The target is a phage tail assembly chaperone-like domain-containing protein from Pseudomonas.

Target sequence: MSYVQRDENGRIFGLYANRQEGFAEEWLDADDPELIAFGGEQLAVTERAWRDTALAAVVWLRDRHRDQQDLGGSTTLTAEQFQELLLYMQALRDWPQSEQFPEAEHRPVAPPWIAEQHP

Starting nanobody, numbered sequentially along the chain: QVQLVESGGGSVQAGGSLRLSCAASGYTYSINIMAWFRQAPGKGDERVAVINTLLGRTNYADSVKGRFTISQDNAKNTVYLQMNSLKPEDTALYYCASFEFRGGLFEITNWGQGTQVTVSS

Modelled complex:
Amino acid sequence: MSYVQRDENGRIFGLYANRQEGFAEEWLDADDPELIAFGGEQLAVTERAWRDTALAAVVWLRDRHRDQQDLGGSTTLTAEQFQELLLYMQALRDWPQSEQFPEAEHRPVAPPWIAEQHP
Amino acid sequence: QVQLVESGGGSVQAGGSLRLSCAASGYTYSINIMAWFRQAPGKGDERVAVINTLLGRTNYADSVKGRFTISQDNAKNTVYLQMNSLKPEDTALYYCASFEFRGGLFEITNWGQGTQVTVSS
């Protein structure tokens, strides 16, 4: 059950527990189909935004490894770590297609060693 | 985890324009709604403009419709308030707030400190 805020086209874009004078004065029940559809839409865009941020956070690791390989020297990541990185990045790209999307508790999990890496 | 910093306030003559900025830092992917509020002398807080940053949908208080525009630059994690045709009654401390989608509702999670706007007649 929520007070809803609509745009000029009548679409919901805000949901609040308390009446928002001037912005969100319309009350909808929790089982309202429009409210349910909006909640799903909001979760989906939130999860895509998270995924984009997570991908951006690790691209530098892939770039560094490729540069090191091209130079012909040793690499900071092992071959196994690099494979784990690529699998994680692939899982992130595929997240919106997962049957568990957009449930945040089922997000792809980063390999633990990534947290130890610093640009 | 999210921090908000406003800028762009100042003094202007009636009929003038100002552009306010609200820069967000931290876990900005968790921000779903950004809103501009204002507090005028002797009055309570007024919600001026709202944007759902992920869906791009907006809404305005009747008092500012047609004069103020909220917009965003996702590359800079910044929300703007373009204020045109300013009136003395627009004089207020303007501040931004961020909302996160929690438990099926938008809840305020962070506030900026505000930027003063003064409009002279």

Every structure and outcome here reflects a computed view of the interface, not a laboratory measurement.

## Mutant 1: Leu55Asn

The starting nanobody is our template until something beats it. Its Leu55, in CDR2, rests against the target's Phe38, Glu41 and Val45. In the prediction, Leu55Asn appears detrimental to binding. No reliable pose emerges, so I can only suggest that this template misses leucine's nonpolar contact.

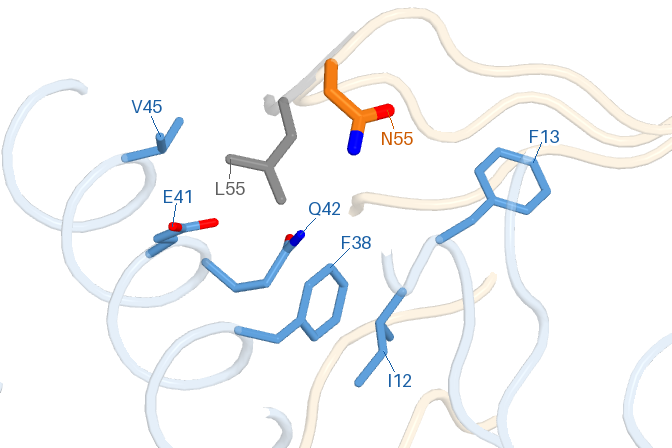
Leu55Asn, with the old side chain gray, the new one orange, and target residues, including Phe38, Glu41 and Val45, blue. Each close-up shows one of several predicted models, with close polar atoms joined by dashes; only those that persist from model to model count as bonds in the text.

## Mutant 2: Phe106Val

In CDR3, Phe106 touches the target's Gly14, Leu15, Tyr16, Phe38 and Gln42, and shares a backbone hydrogen bond with that leucine. The thing to know about Phe106Val is that it weakens the predicted interaction. Its placement is uncertain, but valine is probably too short to span strand and helix as the ring does.

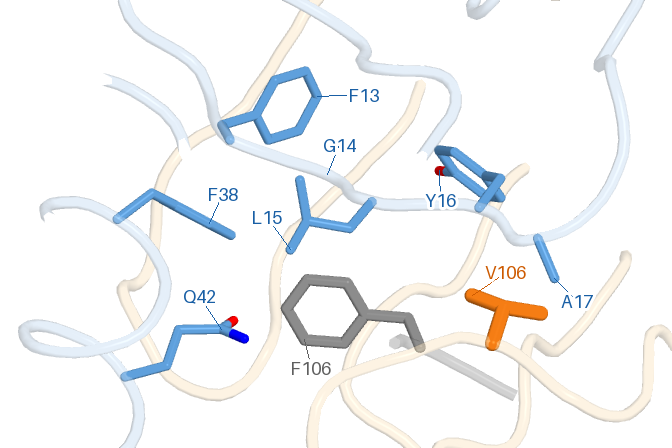
Phe106Val among target residues Leu15, Tyr16, Phe38 and Gln42.

## Mutant 3: Phe101Leu

Another CDR3 ring, Phe101, lies against the target's helical Gln42 and Leu43. Following Phe101Leu, the target is expected to be bound worse than by the template. The new contacts are unresolved, though leucine may be a poor substitute for a broad, flat face.

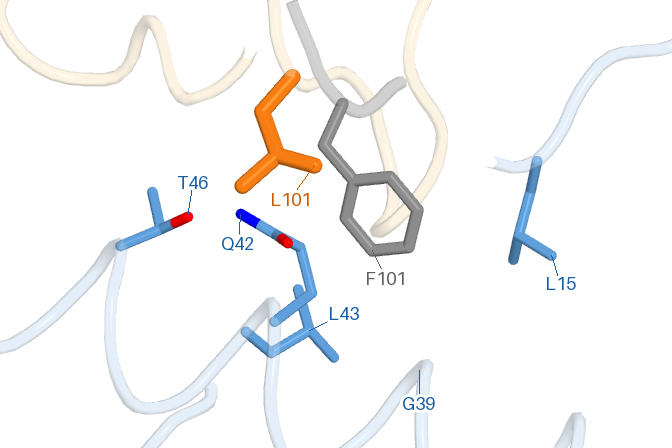
Phe101Leu, laid onto the template's pose, near target Gln42 and Leu43.

## Mutant 4: Leu55Phe/Asn59Ser/Phe106Pro

We've seen the binder's Leu55 on the helix and Phe106 between helix and strand. Its Asn59 hydrogen-bonds to the target's Arg6 backbone and touches Phe13. By prediction, Leu55Phe/Asn59Ser/Phe106Pro may render the binder far less potent than the template. There is no trustworthy pose. Proline lacks an amide hydrogen and could disrupt the backbone pairing, but we can't blame any one mutation.

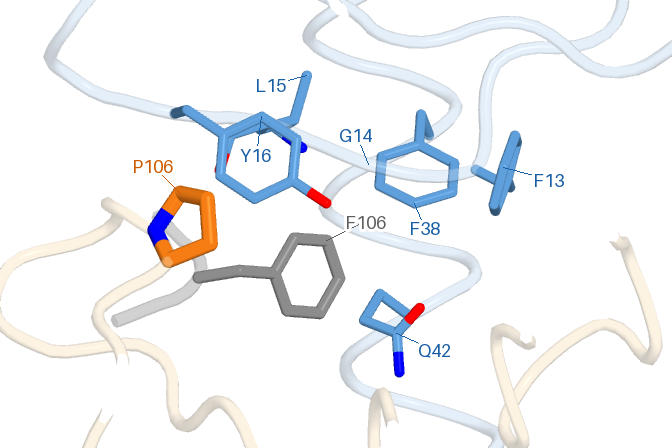
Phe106Pro, laid onto the template's pose, near target Gly14, Leu15 and Tyr16.

## Mutant 5: Arg57Lys

Arg57, in CDR2, touches the target's Asp7, Phe13 and like-charged Arg11, hydrogen-bonds to its Ile12 backbone, and forms a salt bridge with its Glu41. Here's my read on Arg57Lys: probably a loss in predicted affinity. The geometry is unsettled, but positive charge alone seems insufficient.

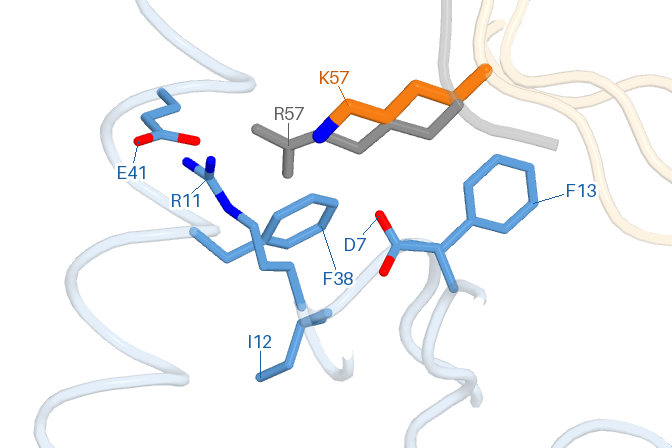
Arg57Lys beside target Asp7, Arg11, Ile12 and Glu41.

## Mutant 6: Arg57Phe

Now a ring replaces the same arginine, with its links to target Ile12 and Glu41. Under Arg57Phe, the modelled interaction is disfavoured. Again we have no dependable pose. Both substitutions suggest that the site prefers arginine's combination of charge, flatness and hydrogen-bond donors.

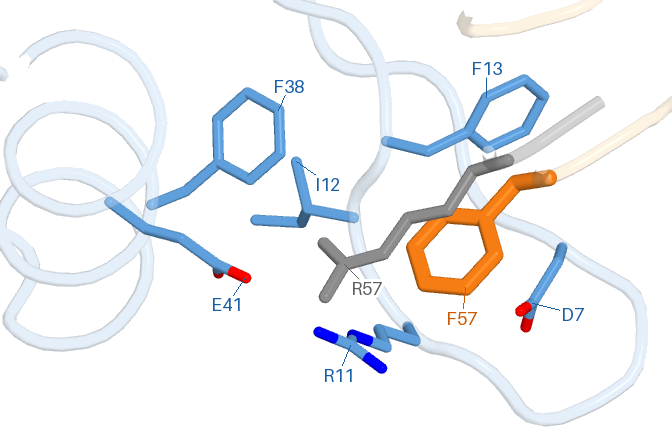
Arg57Phe beside target Arg11, Ile12, Phe13 and Glu41.

## Mutant 7: Gly104Met

Gly104, in CDR3, only grazes the target's Leu15. Gly104Met appears detrimental to computed binding. I have no firm contacts to explain this; perhaps the loop needs glycine's flexibility or small size.

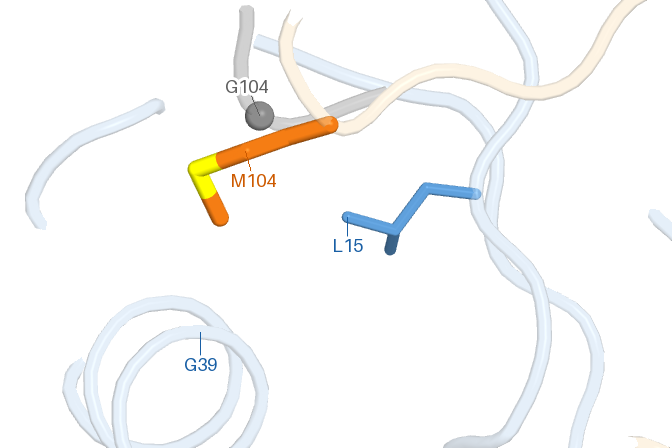
Gly104Met with target Leu15 and Gly39.

## Mutant 8: Asn52Phe

Asn52, in CDR2, sits against the target's Phe13, hydrogen-bonding to its backbone and to target Gln42. The thing to know about Asn52Phe is that it greatly weakens the predicted interaction. The mutant can't be placed with confidence, but a bulky ring unable to make those bonds is a plausible cause.

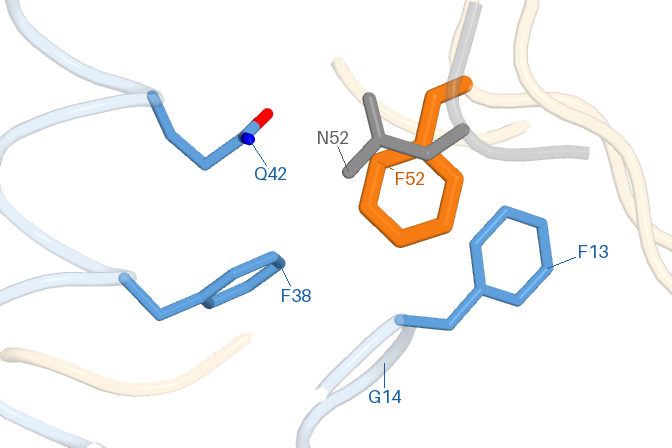
Asn52Phe near target Phe13, Gly14, Phe38 and Gln42.

## Mutant 9: Asn52Tyr

Tyrosine now replaces that asparagine between target Phe13 and Gln42. Following Asn52Tyr, the target is predicted to be bound worse than by the template. This pose is also doubtful. Even with a hydroxyl, a ring probably fits poorly where a small amide sat.

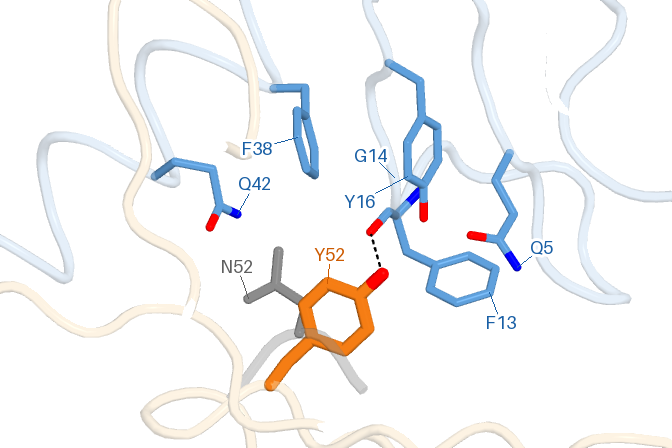
Asn52Tyr near target Gln5, Phe13, Tyr16 and Gln42.

## Mutant 10: Leu54Gly

Leu54, in CDR2, leans on the target's Val45, Thr46 and Ala49. As modelled, Leu54Gly may render the binder more potent than the template. Glycine merely brushes Val45, so contacts don't explain the gain. Less bulk or a freer backbone might help the loop settle. This becomes our template.

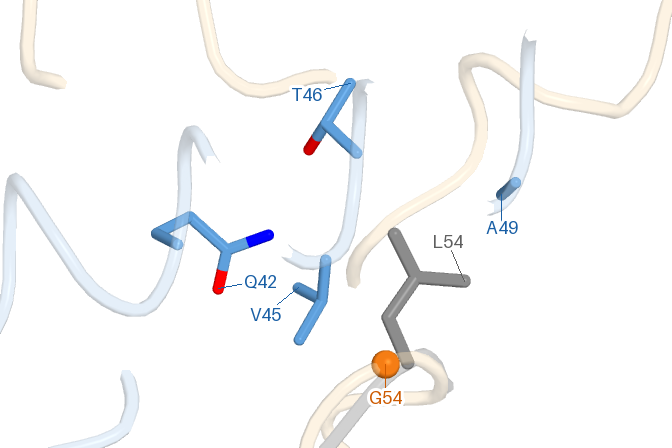
Leu54Gly facing target Val45, Thr46 and Ala49.

## Mutant 11: Val50Glu

Val50, in CDR2, touches the target's Phe13. My read on Val50Glu: probably a gain in computed affinity. Glutamate keeps that contact and hydrogen-bonds to target Gln5, so a longer side chain with a polar tip seems to suit this strand surface.

Neighbours shift too. Binder Ile33 reaches target Phe13, and binder Arg47 bonds to target Tyr16, while binder Asn52 lets go of Phe13. We carry Glu50 forward.

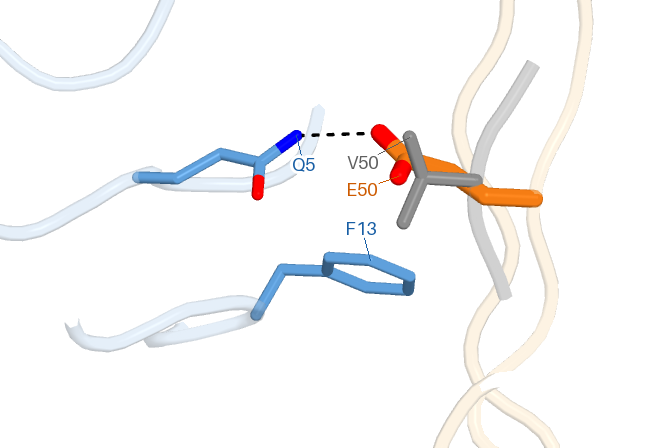
Val50Glu with target Gln5 and Phe13.

## Mutant 12: Asn32Ile

Asn32, in CDR1, touches the target's Gln42 and hydrogen-bonds to its Thr46. Under Asn32Ile, interaction is predicted to be strongly disfavoured. Isoleucine only skims both residues, so the likely cost is a hydrogen bond lost with little packing in return.

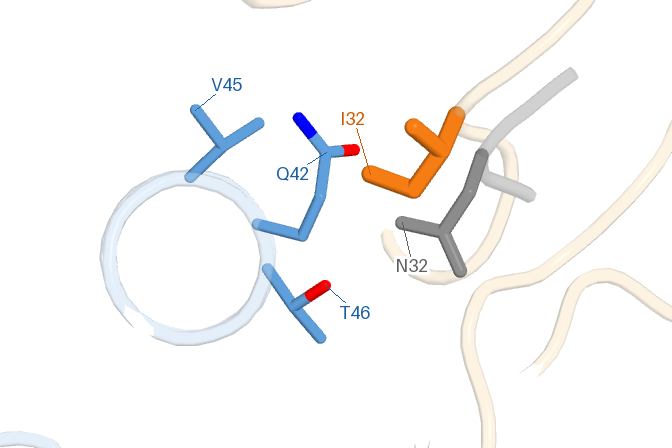
Asn32Ile beside target Gln42, Val45 and Thr46.

## Mutant 13: Tyr29Gly/Ile33Met/Leu55Asn

The binder's Tyr29 contacts target Ala49 and Trp50, its Ile33 contacts target Phe13, and its Leu55 contacts target Phe38 and Glu41. Tyr29Gly/Ile33Met/Leu55Asn appears beneficial to predicted binding, and all three mutations join the template.

Gly29 hardly reaches target Thr53, Met33 spans target Phe13 and Tyr16, and Asn55 meets target Val45. Elsewhere, binder Arg57 gains a salt bridge to target Asp7, while binder Asn32 and Arg47 lose their hydrogen bonds to target Thr46 and Tyr16. Flexible methionine may suit the two rings, but no mutation is isolated here. Leu55Asn alone lost earlier, so either its context matters or its companions outweigh it.

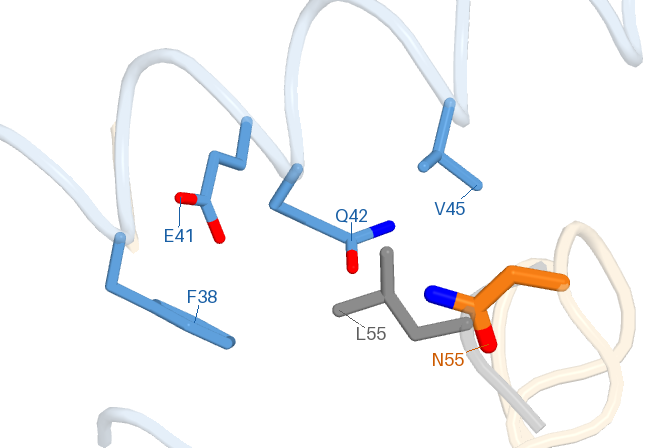
Leu55Asn near target Phe38, Glu41, Gln42 and Val45.

## Mutant 14: Gly54Leu

Next, leucine returns in place of Gly54, which just brushes target Val45. The thing to know about Gly54Leu is that it weakens the modelled interaction. Leucine regains target Val45, Thr46 and Ala49, and binder Asn32 recovers its hydrogen bond, although binder Asn55 loses Val45. Glycine has now won in two backgrounds despite touching less, perhaps through its effect on loop shape.

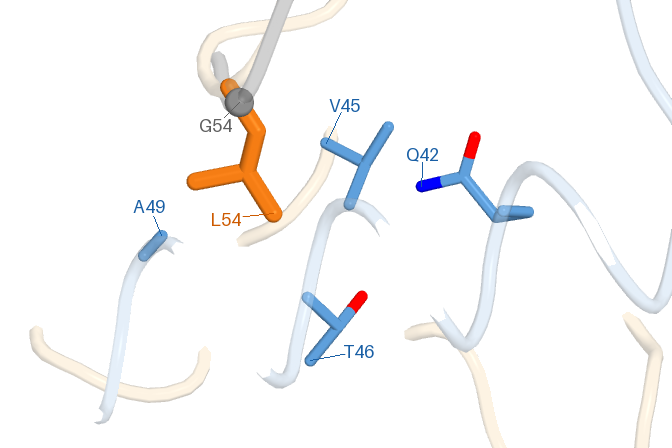
Gly54Leu facing target Val45, Thr46 and Ala49.

## Mutant 15: Asn55Ser/Arg57Gly/Phe101Ile

In this template, Asn55 touches target Val45, Arg57 engages target Asp7, Ile12 and Phe13, and Phe101 rests on target Gln42. Following Asn55Ser/Arg57Gly/Phe101Ile, the target is expected to be bound far worse. No convincing pose results. Shrinking all three side chains probably removes too much, though we can't separate their effects.

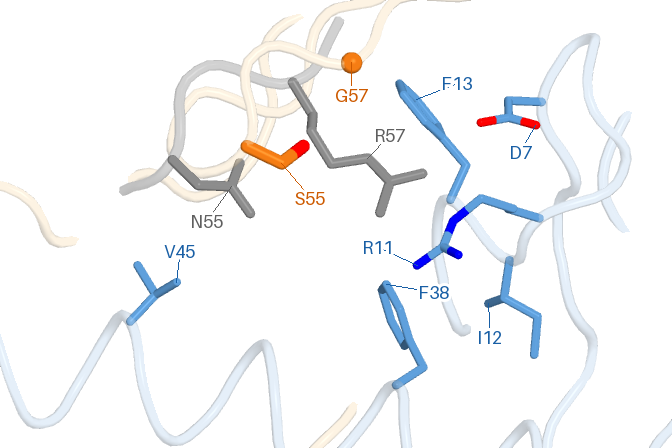
Arg57Gly and Asn55Ser near target Asp7, Ile12, Phe13 and Val45.

## Mutant 16: Asn32Ile

We revisit binder Asn32, now only in faint contact with target Gln42 and Thr46. By prediction, Asn32Ile may leave the binder about as potent as the template, which we keep. Isoleucine settles against Thr46, and binder Phe106 picks up packing with target Leu15. The earlier penalty has probably vanished because this template has no hydrogen bond here to lose.

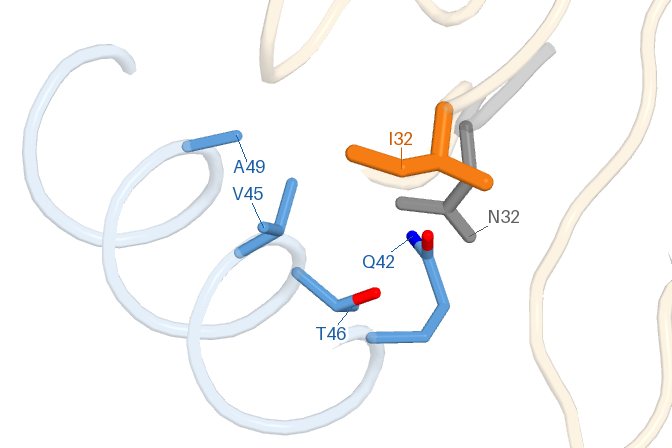
Asn32Ile beside target Gln42, Thr46 and Ala49.

## Mutant 17: Phe101Leu

Binder Phe101 still lies against target Gln42. Here's my read on Phe101Leu in this background: probably a large loss in predicted affinity. Leucine scarcely reaches target Gln42 and Thr46, and binder Phe106 loses its hold on target Phe38 and Gln42. I infer that the ring at 101 also helps position the ring at 106.

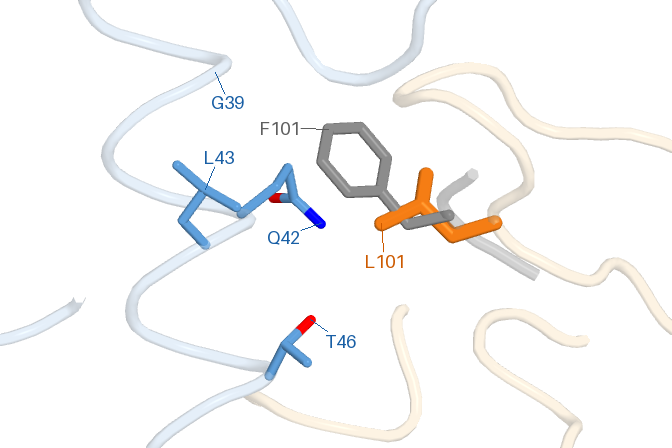
Phe101Leu near target Gln42, Leu43 and Thr46.

## Mutant 18: Phe99Tyr

Phe99, in CDR3, contacts the target's Tyr16. Under Phe99Tyr, the computed interaction is essentially unaffected, and the template stays. Tyrosine preserves the ring contact, and its hydroxyl seems to add little. Binder Phe37 and Asn55 slip off target Phe23 and Val45, respectively, at no evident net cost.

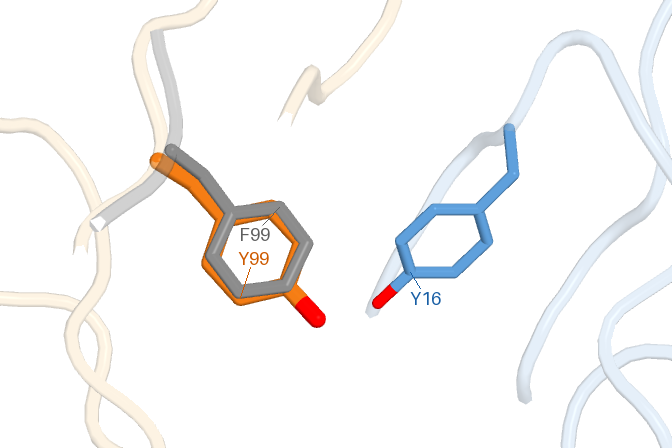
Phe99Tyr with target Tyr16.

## What this target wants

The best design is mutant 13, carrying Tyr29Gly/Ile33Met/Val50Glu/Leu54Gly/Leu55Asn. It is predicted to bind far better than the starting nanobody, with moderate confidence in its interface.

Final sequence: QVQLVESGGGSVQAGGSLRLSCAASGYTGSINMMAWFRQAPGKGDERVAEINTGNGRTNYADSVKGRFTISQDNAKNTVYLQMNSLKPEDTALYYCASFEFRGGLFEITNWGQGTQVTVSS

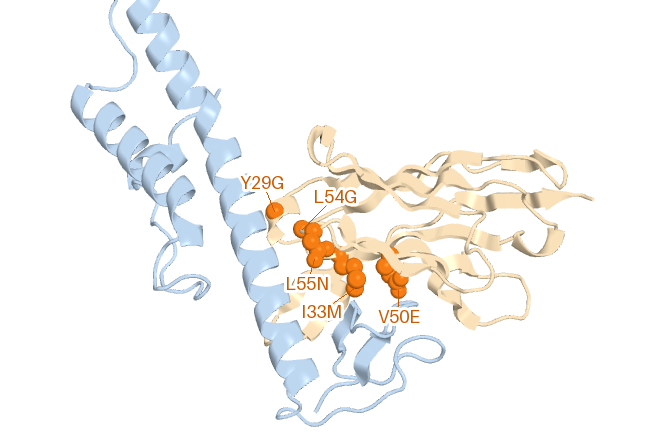
The final complex, with the target pale blue, the binder pale orange, and side chains that differ from the start as orange spheres.

The predictions favour a binder that covers the target's strand from Phe13 to Tyr16 and reaches its helical Phe38 and Gln42. On the binder, that means phenylalanines at 101 and 106, backbone pairing at 106, and either phenylalanine or tyrosine at 99. Its Met33 and Leu105 add nonpolar cover, though neither is tested alone.

Around that core, they favour specific polar partners on the binder: glutamate at 50 for target Gln5, a compact asparagine at 52 for target Gln42, and arginine at 57 for target Asp7 and the Ile12 backbone. Binder Asn59 bonds to the target's Arg6 backbone, and binder Lys65 pairs with target Glu8.

They disfavour rings at binder position 52, lysine or phenylalanine at 57, smaller aliphatic residues at 101 or 106, and isoleucine at 32 while asparagine holds a hydrogen bond there. They also prefer glycine to leucine at 54 and to methionine at 104, so filling space near this target need not improve predicted binding.